The target was ribonuclease P protein component 2: MKKIKERKRYLIFKIVGNIEIDKKELDSKISAVIKRLYGIQGLVHSGYKLMVYNRHTKTGIIRCNHKDLDLVRSSLLFLPNVINSGDVNVITIKTSGTLSKAMKSLEKT

The starting binder was a nanobody, numbered sequentially along its chain: QVQLVESGGGLVQAGGSLRLSCAASGSTSRIGVTGWYRQAPGKERELVAAIRISSGDTYYADSVKGRFTISRDNAKNTVYLQMNSLKPEDTAVYYCAAMLRGSLPLYWGQGTQVTVSS

Folding the sequences together gives this model.
């Protein structure tokens, strides 16, 4: 059976709180949370990718397969625990079906 | 070191309700997120709801949205799962799990059986 490429979704998020973190470290922490919650197979099959992250505004875009939005949302709830800042939270601003629309939304924030 | 004890499981008819409790003891001030997982026979354990203790922010799996509510009582170090409009497919062992700040491993309770009859 041939696999059809999964549709993607783009989740725009913001980190709220006093923390300094770059894209590489953030990607590592998000990946670690996904692996902890859903295993290596969950990480691989979710289509997870940290597309962009602006460390000054603390906003970014996560790609995943459309069926795995729950995997990303749940992982972002746990994320503050592993970036180890006291009053840090991660909020979802919106989701979109294309990277272009997600990028436009990120620029407005 | 954290210990979690679930209670409130049982047998209920479809359409009914149950409230699960997860009482935490030990280093409870270090708990950052508490979640409820369930595991039905022959299936993998799945996260159904979670709450970030400091903010009260919640997550719900799509299969339980609108029917389940997670809440907390910080004075009692207890997290609740109110399960309404129960369906036979909600039948599972329900586990409480906690993630501590700065720590990736989860602490698990022993589980409580929920059985929903048609």
């Amino acid at each position: 059976m041939k696999k059809i490429k999964e549709r993607k979704r783009y989740l725009i998020f913001k980190i709220v709180g006093n923390i300094e973190i770059d894209k590489k470290e953030l990607d590592s922490k998000i990946s670690a949370v996904i692996k902890r919650l859903y295993g290596i197979q969950g990480l691989v099959h979710s289509g997870y990718k940290l597309m962009v992250y602006n460390r000054h505004t603390k906003t970014g875009i996560i790609r995943c397969n459309h069926k795995d939005l729950d995997l990303v949302r749940s992982s972002l709830l746990f994320l503050p625990n592993v970036i180890n800042s006291g009053d840090v939270n991660v909020i979802t601003i919106k989701t979109s079906g294309t990277l272009s629309k997600a990028m436009k939304s990120l620029e407005k924030t | 070191q954290v210990q979690l004890v679930e209670s409130g499981g049982g047998l209920v008819q479809a359409g009914g309700s149950l409230r699960l409790s997860c009482a935490a003891s030990g280093s409870t001030s270090r708990i950052g997120v508490t979640g409820w997982y369930r595991q039905a026979p022959g299936k993998e354990r799945e996260l159904v709801a979670a709450i970030r203790i400091s903010s009260g922010d919640t997550y719900y799996a799509d299969s339980v949205k609108g029917r389940f509510t997670i809440s907390r009582d910080n004075a009692k170090n207890t997290v609740y799962l109110q399960m309404n409009s129960l369906k036979p497919e909600d039948t599972a062992v329900y586990y409480c799990a906690a993630m501590l700040r700065g720590s990736l491993p989860l602490y698990w309770g022993q589980g409580t059986q929920v059985t929903v009859s048609s």

All structures and outcomes described here were computed predictions, plausible but unverified by experiment.

## Mutant 1: M99T

The complex bearing M99T was likely far looser than with the starting design, which remained the template for further replacements. In CDR3, Met99 had rested against target Phe78 and Asn81, its backbone hydrogen-bonded to the latter. The mutant could not be placed reliably, perhaps because short, branched threonine lacked methionine's reach.

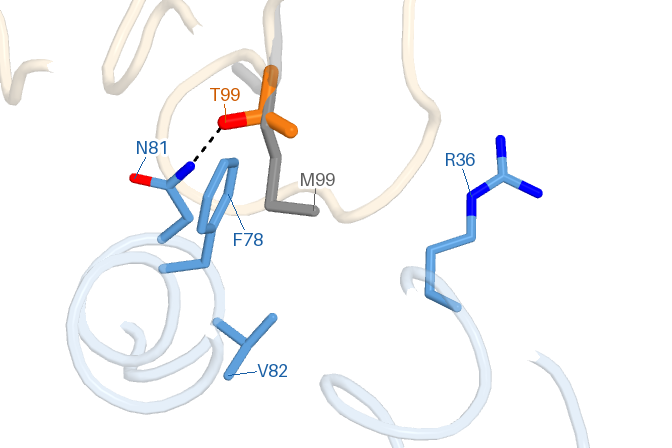
M99T near target Phe78 and Asn81, with the old side chain gray, the new one orange and target residues blue. Throughout, dashed lines are the polar contacts of just the one model drawn; some don't hold up in repeat predictions, and the text doesn't count them.

## Mutant 2: V33N+L104E

With V33N+L104E, the binder was predicted to fall far short of the template. Its Val33 in CDR1 had touched target Phe78, while Leu104 in CDR3 had covered target Ala32, Val33, Arg36 and Val82. No convincing complex emerged. Polar replacements may have suited these largely nonpolar contacts poorly, but neither could be blamed individually.

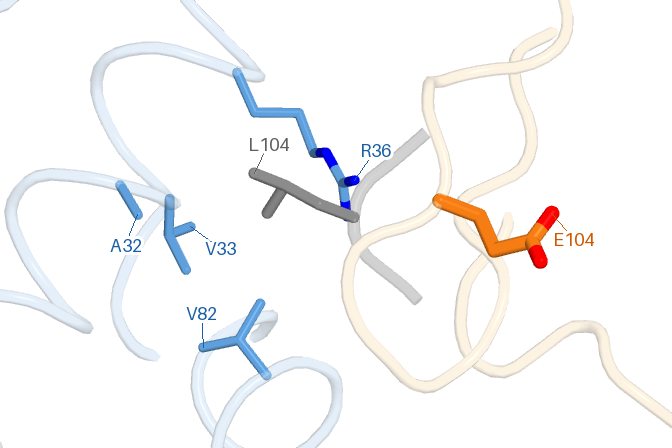
L104E beside target Ala32, Val33, Arg36 and Val82.

## Mutant 3: G102S

For G102S, the computed verdict was a large loss. Gly102 in CDR3 had formed a backbone-to-backbone hydrogen bond with target Asn81. Serine kept that bond, so the contacts did not explain the result.

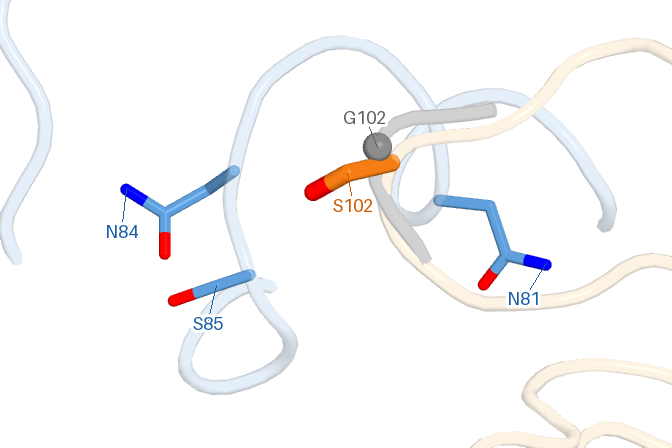
G102S with target Asn81, Asn84 and Ser85.

## Mutant 4: R52K

R52K likely loosened the complex relative to the template. Arg52 in CDR2 had lain against target Leu77 and Pro80 and hydrogen-bonded to Asn81. Lysine instead bonded to target Asn89 and the Val88 backbone, while binder Asp57 lost its bond to Asn89. Arginine's broad, flat tip may have combined packing and bonding in a way lysine could not, despite their shared charge.

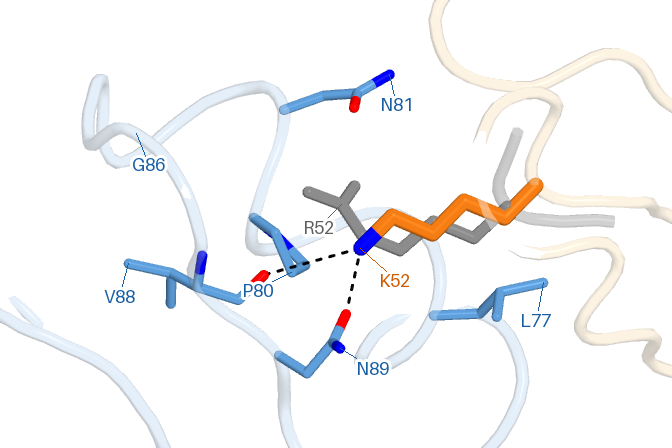
R52K among target Leu77, Pro80, Asn81, Val88 and Asn89.

## Mutant 5: G102Y

The G102Y binder was predicted to underperform the template. Tyrosine preserved the backbone bond to target Asn81 and added packing against Ile83 and Asn84. Extra contact was therefore no guarantee of improvement, and the source of the loss remained unclear.

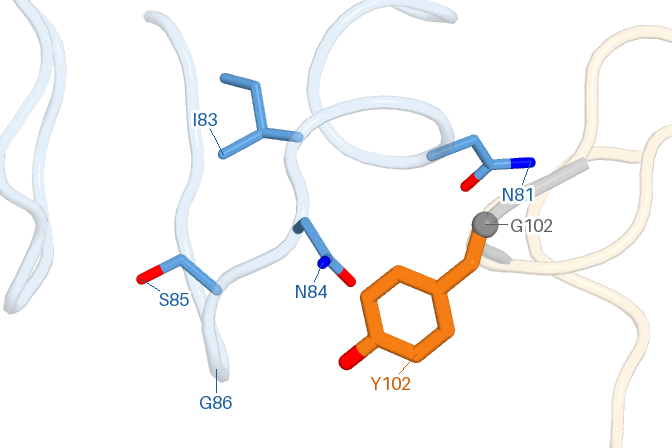
G102Y near target Asn81, Ile83 and Asn84.

## Mutant 6: Y59W

Y59W brought a predicted gain and became the template. Tyr59 in CDR2 had leaned on the target helix at Asp70, Arg73 and Ser74. Tryptophan retained those contacts and added a hydrogen bond to the Asp70 backbone. Its larger ring, which carries an NH donor, plausibly accounted for the advantage.

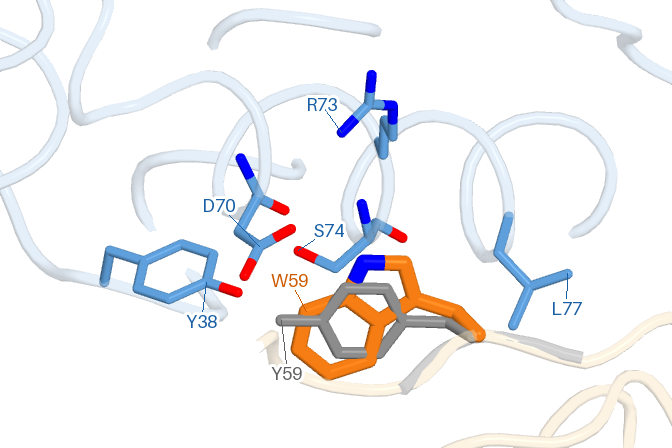
Y59W against target Asp70, Arg73 and Ser74.

## Mutant 7: G32S+V33L

The complex with G32S+V33L was likely much looser than with the Trp59 template. In CDR1, Ser32 hydrogen-bonded to target Asn81, which glycine had only grazed, and Leu33 reached target Leu77 as well as Phe78. However, binder Met99 lost its backbone bond to Asn81. Added bulk may have disturbed the neighboring loop, though the replacements were not tested separately.

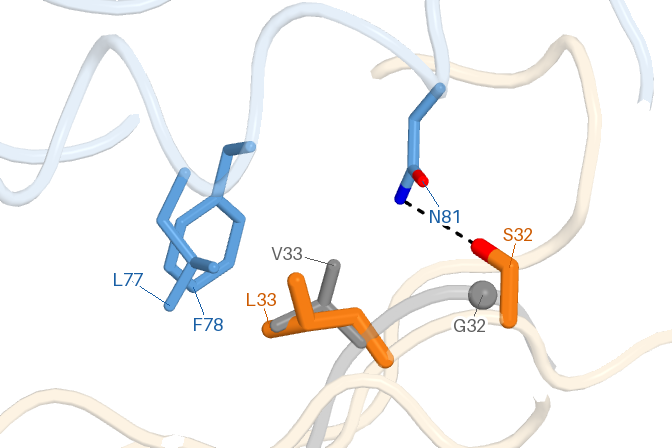
G32S+V33L with target Leu77, Phe78 and Asn81.

## Mutant 8: V33T+W59Y

With V33T+W59Y, the binder was predicted to outperform the template and took its place. Thr33 kept valine's contact with target Phe78, added packing against Leu77, and hydrogen-bonded to Asn81 and the Leu77 backbone. Restoring Tyr59 gave up tryptophan's bond to target Asp70. Nearby, binder Arg52 traded a bond to the target Leu77 backbone for bonds to Asn81 and the Val88 backbone, while binder Asp57 and Met99 lost their hydrogen bonds to the target.

The reversion left V33T as the only difference from the start, isolating its benefit. Threonine probably fitted because it offered a hydroxyl within valine's compact shape.

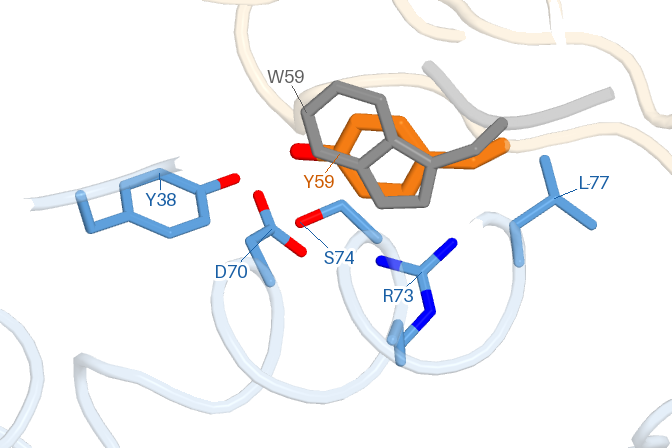
W59Y beside target Asp70, Arg73 and Ser74.

## Mutant 9: R52I

R52I gave a large predicted loss against the Thr33 template. Binder Arg52 had contacted target Leu77 and Pro80 while bonding to Asn81, Asn89 and the Val88 backbone. With isoleucine, no dependable binding arrangement appeared, presumably because a short hydrocarbon side chain could not sustain that polar network.

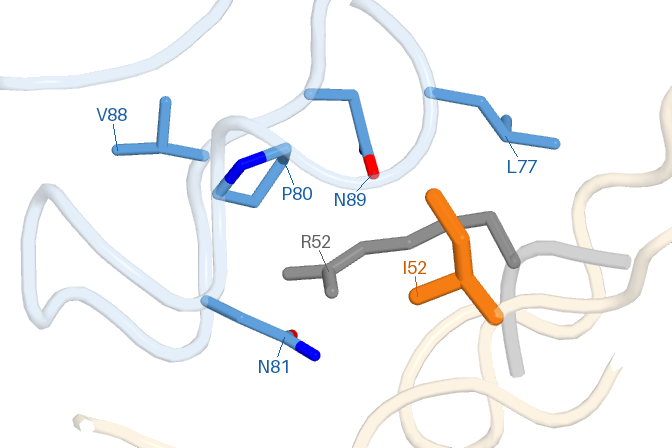
R52I near target Leu77, Pro80, Asn81, Val88 and Asn89.

## Mutant 10: G102M

The complex bearing G102M was likely about as tight as with the template, which was retained. Methionine kept the backbone bond to target Asn81 and touched Asn84. Elsewhere in CDR3, Leu106 gained contact with target Leu37, but Arg101 lost its bond to target Ser85 and Leu104 left target Val82. These shifts may have cancelled out.

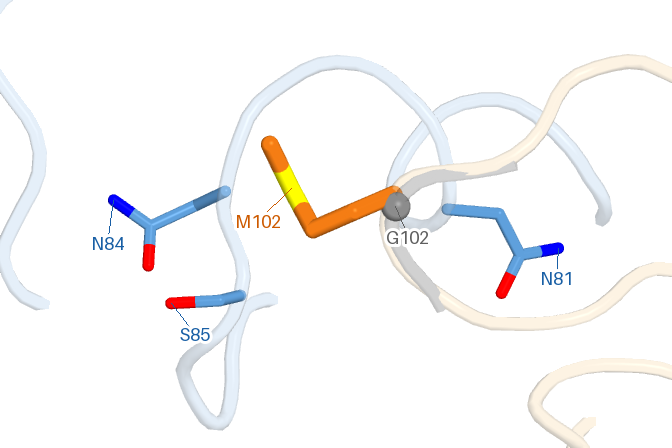
G102M with target Asn81, Asn84 and Ser85.

## Mutant 11: Y59E

The Y59E binder was predicted to perform like the template and was not carried forward. Glutamate formed a salt bridge with target Arg73, stayed against Ser74, and exchanged contact with Asp70 for Leu77. Binder Tyr37 and Leu47 also gained contacts with target Leu37 and Tyr38, respectively. Together, these interactions may have compensated for the missing ring.

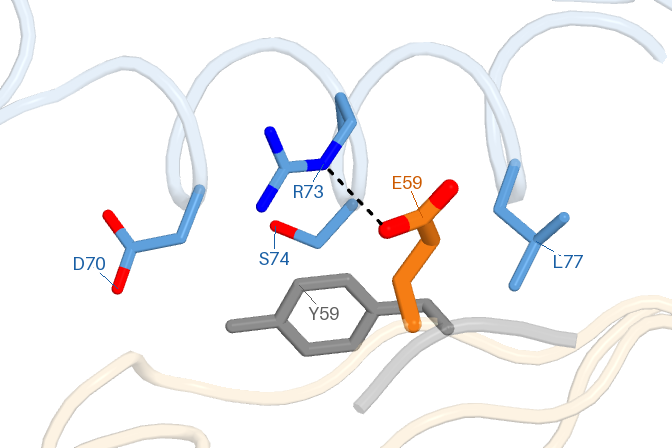
Y59E beside target Asp70, Arg73, Ser74 and Leu77.

## Mutant 12: R52Y+Y59L

For R52Y+Y59L, the modelled verdict was a heavy loss, with the binder's placement uncertain. The pair removed both the arginine that bonded to target Asn81, Val88 and Asn89 and the ring lying along Asp70, Arg73 and Ser74. Earlier Arg52 mutants made R52Y a reasonable suspect, without clearing Y59L.

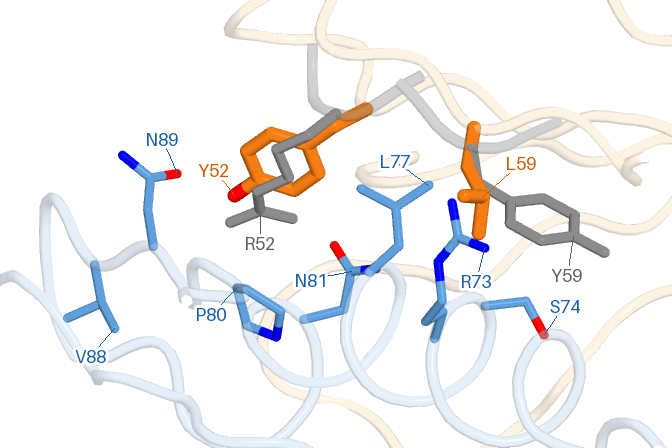
R52Y+Y59L among target Arg73, Ser74, Leu77, Asn81 and Asn89.

## Mutant 13: G32I+D57S

G32I+D57S likely made the complex far looser than with the template. Binder Gly32 had merely brushed target Asn81, as Asp57 in CDR2 had brushed target Leu77 and Ile91. The mutant found no reliable docking position, which such faint contacts did not explain. Isoleucine might have crowded CDR1, but its effect was not isolated.

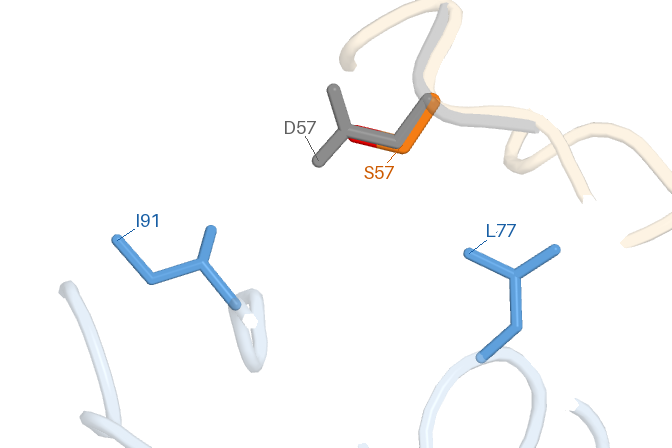
D57S laid onto the template's pose, near target Leu77 and Ile91.

## Mutant 14: S54D+Y59I

With S54D+Y59I, the binder was predicted to fare worse than the template. In CDR2, Ser54 had skimmed target Asp87 and Asn89, whereas aspartate made no lasting contact. Ile59 touched target Arg73, Ser74 and Leu77 but left Asp70. Despite new framework contacts, binder Ala50 lost target Phe78, and binder Arg52 lost its bonds to Val88 and Asn89. Repulsion from target Asp87 or altered helix packing could have shifted CDR2.

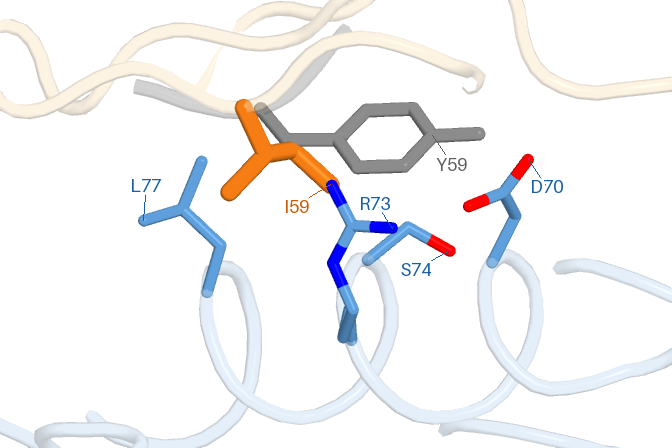
Y59I with target Asp70, Arg73, Ser74 and Leu77.

## Mutant 15: S54G

The computed verdict on S54G was neutral, leaving the template unchanged. Glycine gave up serine's marginal contacts with target Asp87 and Asn89, and binder Arg101 lost its bond to the target Ser85 backbone. These interactions apparently contributed little.

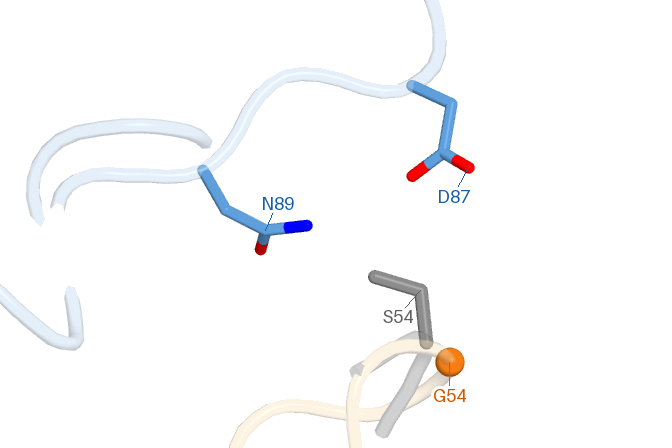
S54G near target Asp87 and Asn89.

## Mutant 16: T33E+D57N

The complex bearing T33E+D57N was likely far looser than with the template. Glu33 touched target Phe78 and Asn81 but lacked threonine's hydrogen bonds, while Asn57 remained peripheral. The CDR3 backbone gained bonds to target Asn81, but binder Arg52 lost its bonds to Asn81 and Asn89. A long, charged glutamate plausibly disrupted this region, although D57N could have contributed.

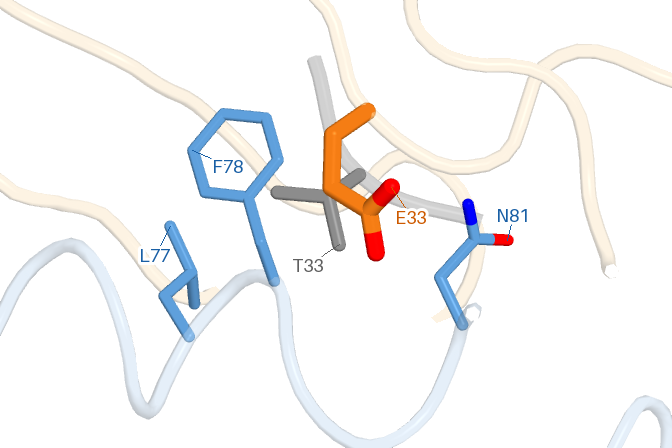
T33E beside target Leu77, Phe78 and Asn81.

## What the predictions favored

The best design was mutant 8, which carried only V33T and was predicted to be far better than the start: QVQLVESGGGLVQAGGSLRLSCAASGSTSRIGTTGWYRQAPGKERELVAAIRISSGDTYYADSVKGRFTISRDNAKNTVYLQMNSLKPEDTAVYYCAAMLRGSLPLYWGQGTQVTVSS

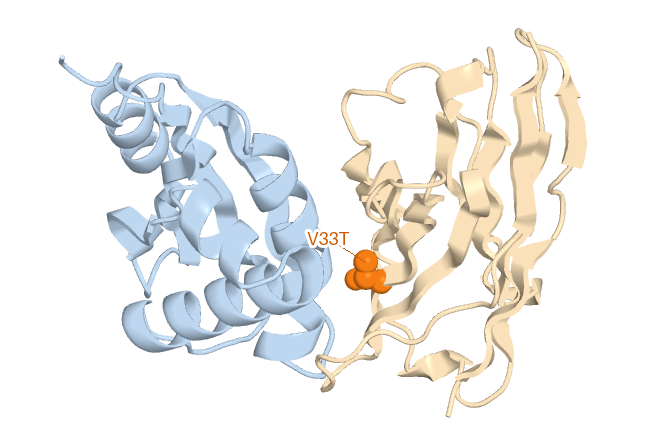
The final complex, with the target pale blue, the binder pale orange and the V33T side chain as orange spheres.

The predictions favored a binder that packed around target Leu77 and Phe78 while hydrogen-bonding to Asn81. On the binder, this meant a small, hydroxyl-bearing threonine at position 33, arginine's long reach and hydrogen-bond donors at 52, and a flexible, nonpolar methionine at 99. Ala50 and Leu104 supplied further hydrophobic contact, though neither was varied alone.

Binder position 59 was more permissive: tryptophan helped alongside Val33 but was untested with Thr33, and glutamate matched tyrosine. Position 54 tolerated glycine. At 102, nothing tried surpassed glycine, although methionine equalled it in the Thr33 template.

The predictions argued against replacing Arg52, shortening Met99 to threonine, or placing serine or tyrosine at 102. Less certainly, because the evidence came from paired replacements, they also discouraged larger side chains at 32 and 33 and negative charge at 33, 54 or 104.